The target is RecU, a Holliday junction resolvase from Bacillaceae. Its site is a mostly helical surface that mixes nonpolar side chains with acidic and other polar ones, and the binder is a nanobody.

Target sequence: MTVSYGKRGMALEQGIIHTNSTYRAQGIAIVDKIPTPWRVYYDKRSNRSQATPLEKSTVDFSGTIRGGRSIHFEAKSTQNKTSFPLKNVSDHQVDYLSYVHCLGAISFFIIEFETLNERYLVPIDFIVACWERMKQGGRKSIAINELRENSWLIPTTNVYCDYLSIVFKHLWE

Starting nanobody: EVQLVESGGGVVQPGGSLRLSCVASRINFSIYSMAWYRQTPGNQRDWLATITSRGVRTYADSVKGRFTVSRDNAKNTVYLQMNSLRPEDTALYYCRDLYRNYWGQGTLVTVSS

Here is the predicted structure of the unmutated complex.
Amino acid sequence: MTVSYGKRGMALEQGIIHTNSTYRAQGIAIVDKIPTPWRVYYDKRSNRSQATPLEKSTVDFSGTIRGGRSIHFEAKSTQNKTSFPLKNVSDHQVDYLSYVHCLGAISFFIIEFETLNERYLVPIDFIVACWERMKQGGRKSIAINELRENSWLIPTTNVYCDYLSIVFKHLWE
Amino acid sequence: EVQLVESGGGVVQPGGSLRLSCVASRINFSIYSMAWYRQTPGNQRDWLATITSRGVRTYADSVKGRFTVSRDNAKNTVYLQMNSLRPEDTALYYCRDLYRNYWGQGTLVTVSS
Repeated sequence: MTVSYGKRGMALEQGIIHTNSTYRAQGIAIVDKIPTPWRVYYDKRSNRSQATPLEKSTVDFSGTIRGGRSIHFEAKSTQNKTSFPLKNVSDHQVDYLSYVHCLGAISFFIIEFETLNERYLVPIDFIVACWERMKQGGRKSIAINELRENSWLIPTTNVYCDYLSIVFKHLWE
Repeated sequence: EVQLVESGGGVVQPGGSLRLSCVASRINFSIYSMAWYRQTPGNQRDWLATITSRGVRTYADSVKGRFTVSRDNAKNTVYLQMNSLRPEDTALYYCRDLYRNYWGQGTLVTVSS
């Protein structure tokens, strides 16, 4: 069975949602998935209502962790074993996470290599460096060895994707 | 508003070395990614190097191995060490704040006999 584009990364997102519910039950974080907004309008020619998705001005996940600090991130998956293609990232995602980083928020990407069953917490400043390299005509992907050197493997613990263990150890300041 | 001031340019012989500096003001320098570019007359600016707030460095292929970017957050300064300079490195050199797209005024490097 072939997985459609609309299904890419859904297992990761569900794992994060379940992870987030555990964090909430433990009293250490509230992190919510931000839904896609829609524009609804009446089309007089077809005599039907139609909806089109609006582009988000934010990212997929936002919340507050113990200590009162805000957290924001995107989750991305790839079936590629050697690199993460940057075509799966949009300008607004990079811009938003960069902006909140400048405000003092914790921001990052979670990048999953599905076939390796590996998930990386990737700091936004590394994404920005790779994004600029691509925009200037360089490599259009991030090699997995670059991720291993410049980000952190996220452990599976009592939760599927224990990204807060990385946040508290490496990004808390 | 951010101000970026480049310095350290000058005339150097081929094979020589030069260190450029870029001082940033009115920002928390420690959380910004900074980059270096150069421009020759009639051409677009070429990206050379980026350094992240955590010190991760990336380079254009044309300068990898010859140029090194670094930063001193206490001085709000980013540096470009340029070694084994060639006449084609002659250009106006700029630093840039990647988060807010601020540019400096540039510093001129001339490589000639």

All structures and outcomes here are computed predictions, untested by experiment. Residues are numbered sequentially along each chain, without an antibody numbering scheme.

At the start, the nanobody's CDR1 lies against target His101 and Cys102, CDR2 covers the area around target Asp125, and CDR3 reaches from target Cys102 to Val128 and Glu132. Each variant is made from and compared with the parent, the best design up to that point.

## Variant 1: position 33

Applied to the starting design, threonine in place of Ser33 is predicted to favor binding. In CDR1, serine only grazes target Asp125, whereas threonine rests against target Val128. The added methyl group probably supplies nonpolar contact while preserving the hydroxyl. The edit is carried forward.

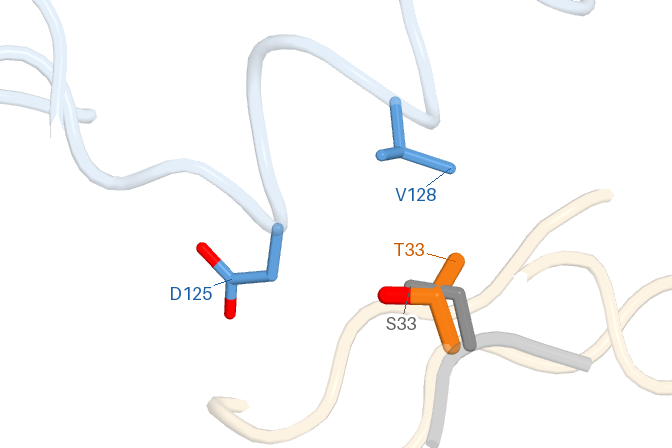
Threonine (orange) in place of Ser33 (gray), with target Asp125 and Val128 (blue). The close-ups each come from a single predicted structure, whose polar contacts are dashed; the text goes by what most predictions agree on, which may be fewer bonds.

## Variant 2: position 56

Introduced into CDR2, serine in place of Val56 gives a greatly improved predicted affinity. Both residues lie against target Phe126 and Asn150, but serine also hydrogen-bonds to Asn150, whose amide plausibly prefers a polar neighbor. Binder Arg54 gains a hydrogen bond to the backbone of target His170 as well. This variant becomes the parent.

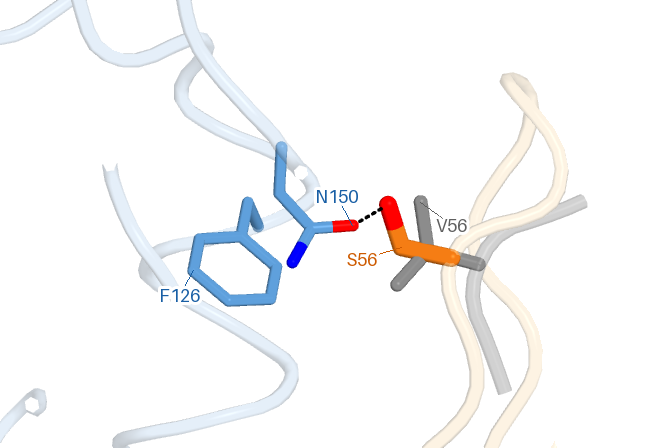
Serine in place of Val56, with target Phe126 and Asn150.

## Variant 3: positions 31, 33, 56 and 99

Taken together, valine in place of Ile31, isoleucine in place of Thr33, arginine in place of Ser56 and serine in place of binder Tyr99 appear to strongly disfavor modelled binding. No reliable pose emerges. The parent's Ser56 bond to target Asn150 and its Tyr99 ring packing may both be lost, but no edit can be singled out. The parent stands.

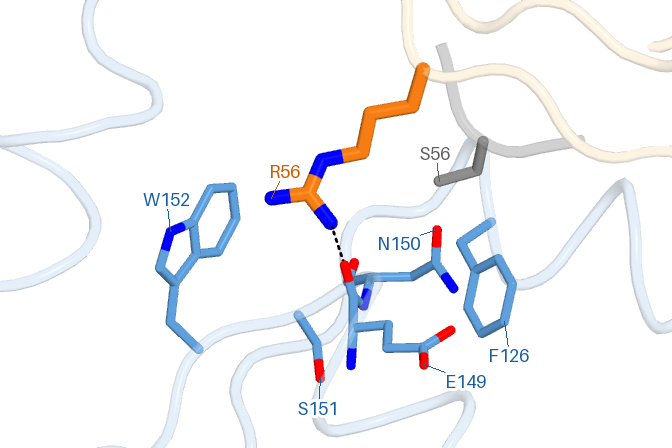
Arginine in place of Ser56, with target Phe126, Asn150 and Trp152.

## Variant 4: positions 31, 32, 50 and 56

The variant with leucine in place of Ile31, phenylalanine in place of Tyr32, valine in place of Thr50 and arginine in place of Ser56 shows a large predicted affinity loss and is dropped. Its placement is uncertain, so contacts cannot explain the result. Bulky arginine near target Asn150, shared with variant 3, is one suspect.

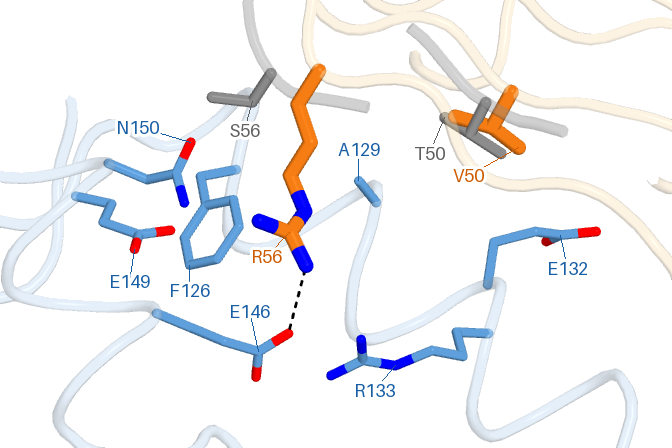
Arginine in place of Ser56 and valine in place of Thr50, with target Phe126, Ala129 and Asn150.

## Variant 5: positions 31, 52, 96 and 98

With leucine in place of Ile31, serine in place of Thr52, alanine in place of Arg96 and phenylalanine in place of Leu98, the binder is expected to bind far more loosely. Alanine cannot keep the Arg96 salt bridge to target Glu132, although without a dependable pose the cause remains open. None of the edits is kept.

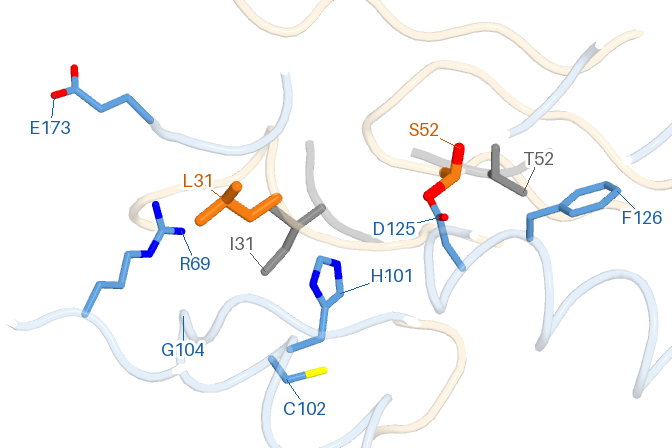
Leucine in place of Ile31 and serine in place of Thr52, with target His101, Cys102 and Asp125.

## Variant 6: position 53

Applied to the parent, alanine in place of Ser53 is predicted to be about binding-neutral. This CDR2 position gives up its hydrogen bonds to target Asp125 and now only brushes it, while binder Arg54 loses its bond to target His170. These bonds seem to add little, perhaps because water satisfies the same groups. The parent is retained.

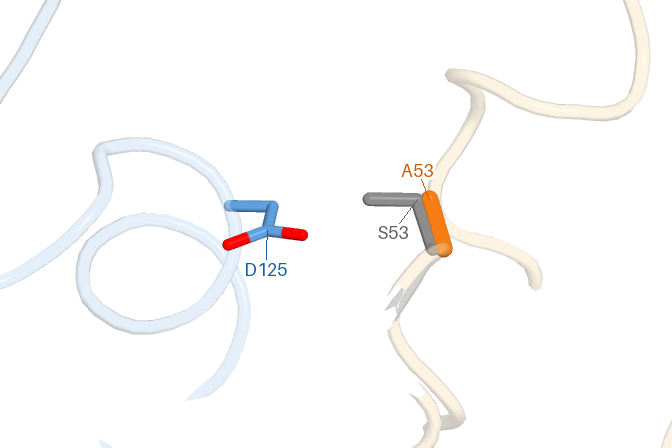
Alanine in place of Ser53, with target Asp125.

## Variant 7: positions 31, 50, 52 and 96

Introduced together, valine in place of Ile31, isoleucine in place of Thr50, arginine in place of Thr52 and leucine in place of Arg96 severely compromise predicted affinity. The complex cannot be modelled with confidence. Losing the salt bridge to target Glu132 may contribute, as may crowding where the threonines meet target Ala129 and Asp125. The set is discarded.

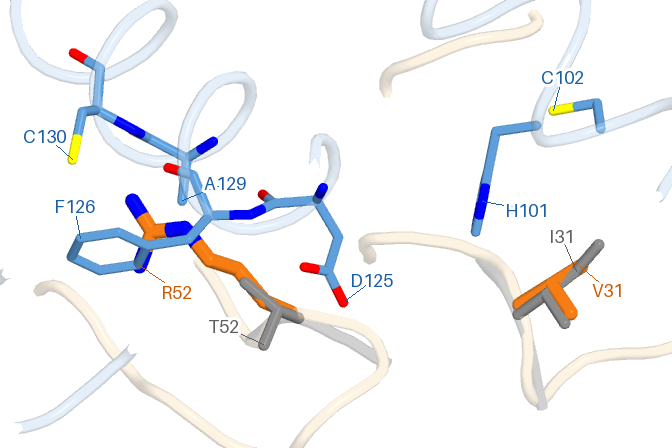
Arginine in place of Thr52 and valine in place of Ile31, overlaid on the parent's pose, with target His101, Cys102 and Asp125.

## Variant 8: positions 53, 58, 99 and 100

Taken as a set, alanine in place of Ser53, serine in place of Thr58, histidine in place of binder Tyr99 and leucine in place of Arg100 appear to favor modelled binding. In CDR3, His99 keeps the tyrosine's partners, hydrogen-bonds to target Ser98 and also reaches target Ile124 and Asp125. Leu100 settles against target Tyr99 and Cys102, where arginine makes no lasting contact.

In CDR2, Ala53 trades hydrogen bonding for packing against target Asp125, and position 58 loses its faint contacts. Binder Thr33 gains a hydrogen bond to the Asp125 backbone, and binder Arg54 exchanges its His170 bond for a salt bridge with Asp125. The CDR3 edits are plausible contributors, but the gain belongs to the whole set, and all four are carried forward.

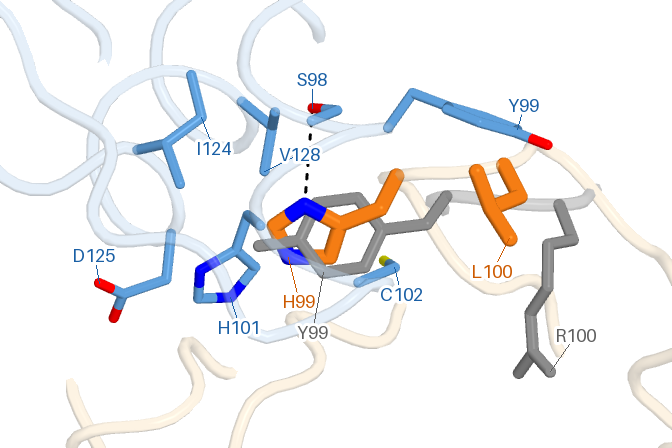
Histidine in place of binder Tyr99 and leucine in place of Arg100, with target Ser98, Tyr99, Cys102 and Val128.

## Variant 9: position 33

The variant with isoleucine in place of Thr33 shows a large predicted affinity loss and yields no trustworthy pose. The parent's threonine bonds to the backbone of target Asp125 and fits against target Val128. Isoleucine is larger and lacks the hydroxyl, so it may both crowd the site and forfeit that bond. Threonine stays.

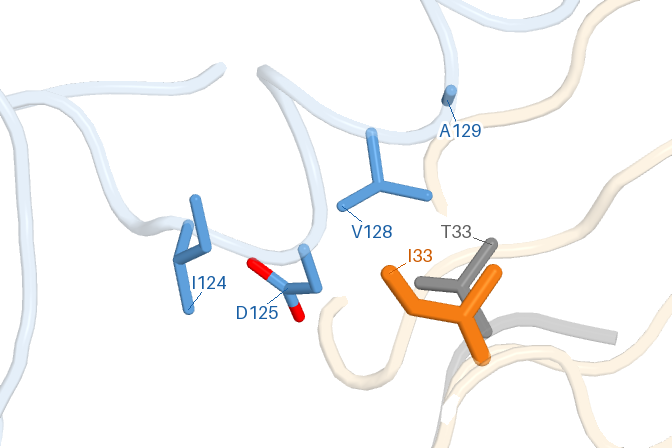
Isoleucine in place of Thr33, with target Asp125 and Val128.

## Variant 10: positions 32, 33, 96 and 98

With proline in place of Tyr32, serine in place of Thr33, lysine in place of Arg96 and phenylalanine in place of Leu98, the binder is expected to bind much more loosely. The original residues meet target Cys102, Asp125, Val128 and Glu132, but the new contacts are too uncertain to read. Proline could distort CDR1, among other possible causes. The parent is unchanged.

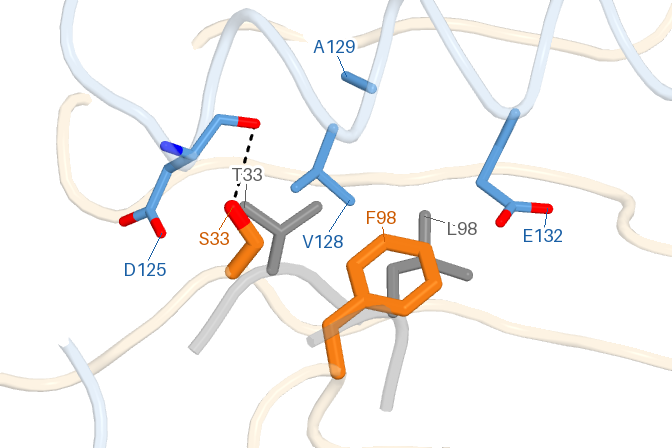
Phenylalanine in place of Leu98 and serine in place of Thr33, with target Asp125, Val128 and Glu132.

## Variant 11: position 96

Applied to the parent, leucine in place of Arg96 is predicted to disfavor binding. Arginine extends from CDR3 to form a salt bridge with target Glu132, whereas the shorter, uncharged leucine finds no stable partner. The missing charge pair probably explains the loss, and arginine is kept.

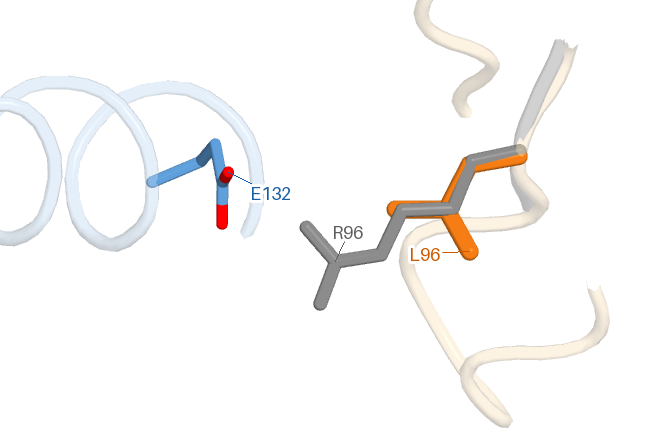
Leucine in place of Arg96, with target Glu132.

## Variant 12: positions 31, 32, 99 and 100

Introduced into the binder, arginine in place of Ile31, arginine in place of Tyr32, tyrosine in place of His99 and phenylalanine in place of Leu100 give a sharply reduced predicted affinity. Arg31 adds hydrogen bonds but approaches the like charge of target Arg69. Binder Tyr99 lacks histidine's bond to target Ser98 and its contacts with target Ile124 and Asp125. Either change could matter, while positions 32 and 100 keep their partners. The variant is set aside.

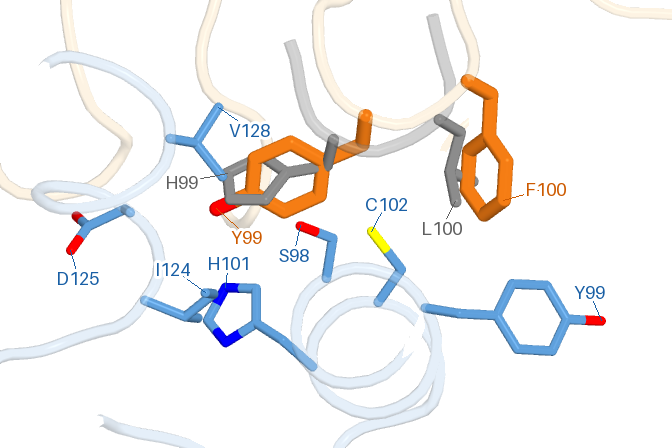
Tyrosine in place of His99 and phenylalanine in place of Leu100, with target Ser98, Tyr99 and Cys102.

## Variant 13: position 100

Taken on its own, alanine in place of Leu100 appears to strongly disfavor modelled binding. Leucine covers target Tyr99 and Cys102, whereas alanine scarcely reaches Cys102. Neighboring binder His99 also loses its hold on target Ser98, suggesting that leucine both buries nonpolar surface and steadies CDR3. Leucine remains.

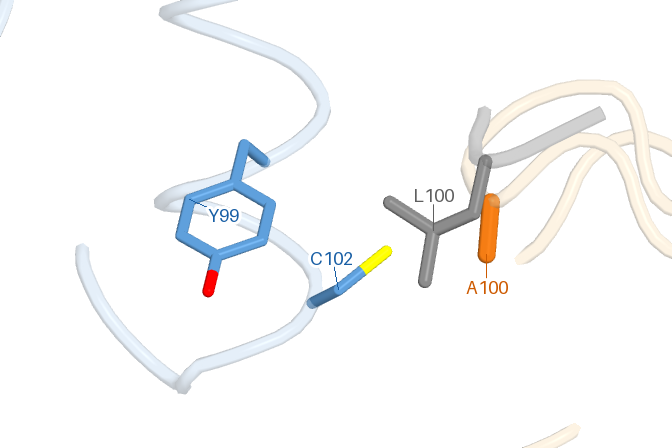
Alanine in place of Leu100, with target Tyr99 and Cys102.

## Variant 14: position 54

The variant with methionine in place of Arg54 shows a predicted affinity loss. Methionine preserves this CDR2 position's packing against target Pro123 and Trp152 but loses the contact and salt bridge with target Asp125. A long side chain without the charge seems insufficient, and the edit is not adopted.

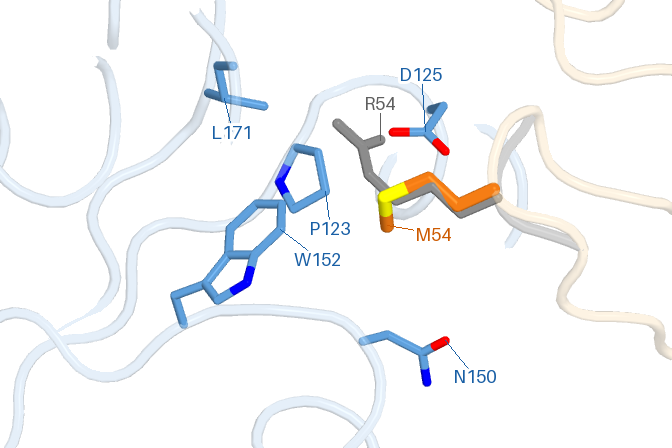
Methionine in place of Arg54, with target Pro123, Asp125 and Trp152.

## Variant 15: position 31

With arginine in place of Ile31, the binder is expected to bind more loosely. This CDR1 position keeps its backbone bond and packing with target His101 and adds hydrogen bonds to His101 and the backbone of target Ala105. Repulsion from nearby target Arg69 may outweigh them. The loss is smaller than in variant 12, implying that the other edits there also carry a cost. Isoleucine is retained.

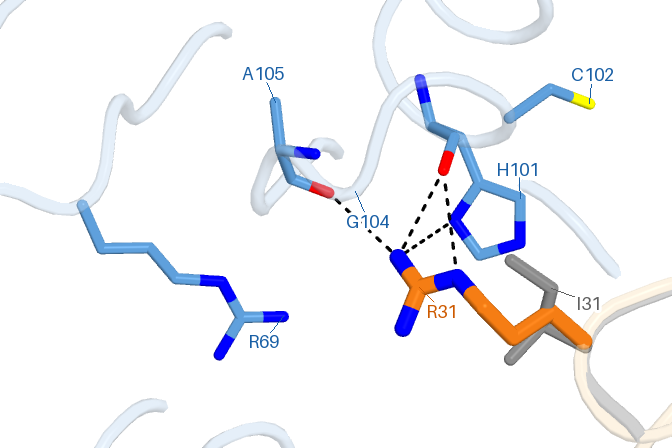
Arginine in place of Ile31, with target Arg69, His101 and Ala105.

## Variant 16: position 96

Applied to the parent, tyrosine in place of Arg96 is predicted to strongly disfavor binding. The salt bridge to target Glu132 gives way to a glancing contact. Binder Tyr37 gains packing against target Gln136, but binder His99 loses it against target His101. The bulky ring may disturb its surroundings, which would explain a larger loss than with leucine. The edit is rejected.

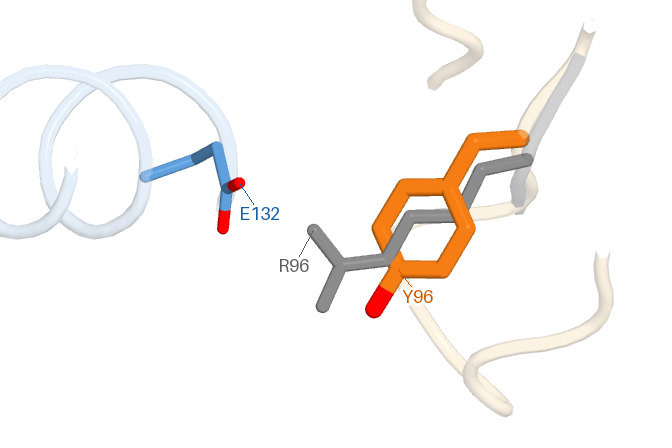
Tyrosine in place of Arg96, with target Glu132.

## Variant 17: position 100

Introduced into CDR3, valine in place of Leu100 gives a heavily compromised predicted affinity. Contact with target Tyr99 and Cys102 no longer persists. Valine is nonpolar but shorter than leucine, so, as with alanine, reach appears to be lacking. The parent stands.

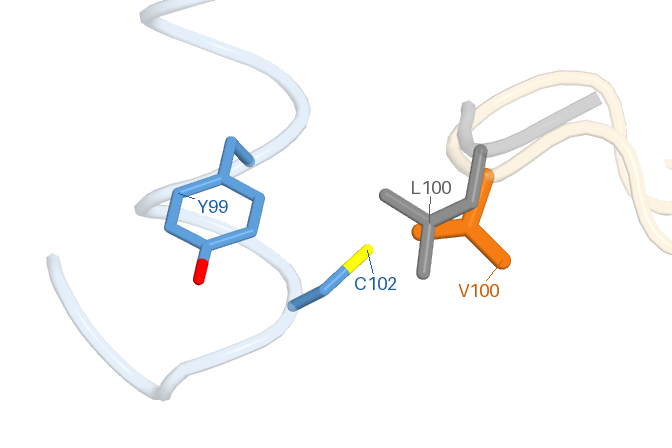
Valine in place of Leu100, with target Tyr99 and Cys102.

## The resulting design

Variant 8 is the best design overall, with a confidently modelled interface and predicted binding far better than at the start. It differs from the starting nanobody by Thr33, Ala53, Ser56, Ser58, His99 and Leu100.

Final nanobody: EVQLVESGGGVVQPGGSLRLSCVASRINFSIYTMAWYRQTPGNQRDWLATITARGSRSYADSVKGRFTVSRDNAKNTVYLQMNSLRPEDTALYYCRDLHLNYWGQGTLVTVSS

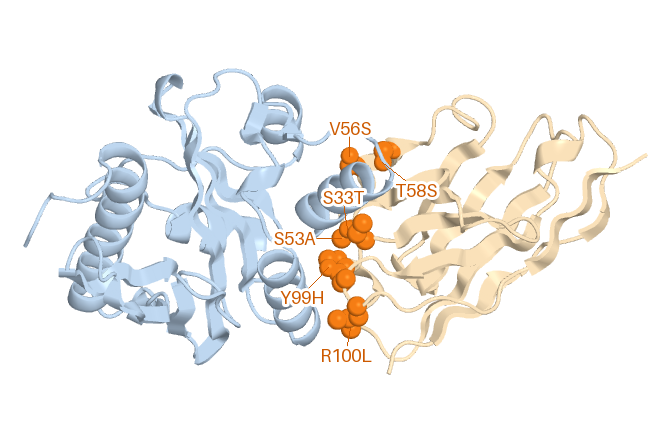
The final complex, with the target pale blue, the binder pale orange and side chains that differ from the start as orange spheres.

The predictions favor arginines at binder positions 54 and 96, paired with target Asp125 and Glu132. They favor small hydroxyl-bearing residues at two others: threonine at 33, between target Val128 and the Asp125 backbone, and serine at 56, beside target Asn150. In CDR3 they favor leucine at 100, long enough to cover target Tyr99 and Cys102. Histidine at 99 contacts a broad patch of the target, although its benefit is never isolated. Position 53 accepts serine or alanine.

The predictions weigh against uncharged replacements at binder positions 54 and 96, shorter side chains at 100, isoleucine at 33, and arginine at 31, where extra hydrogen bonds come with a positive charge close to target Arg69.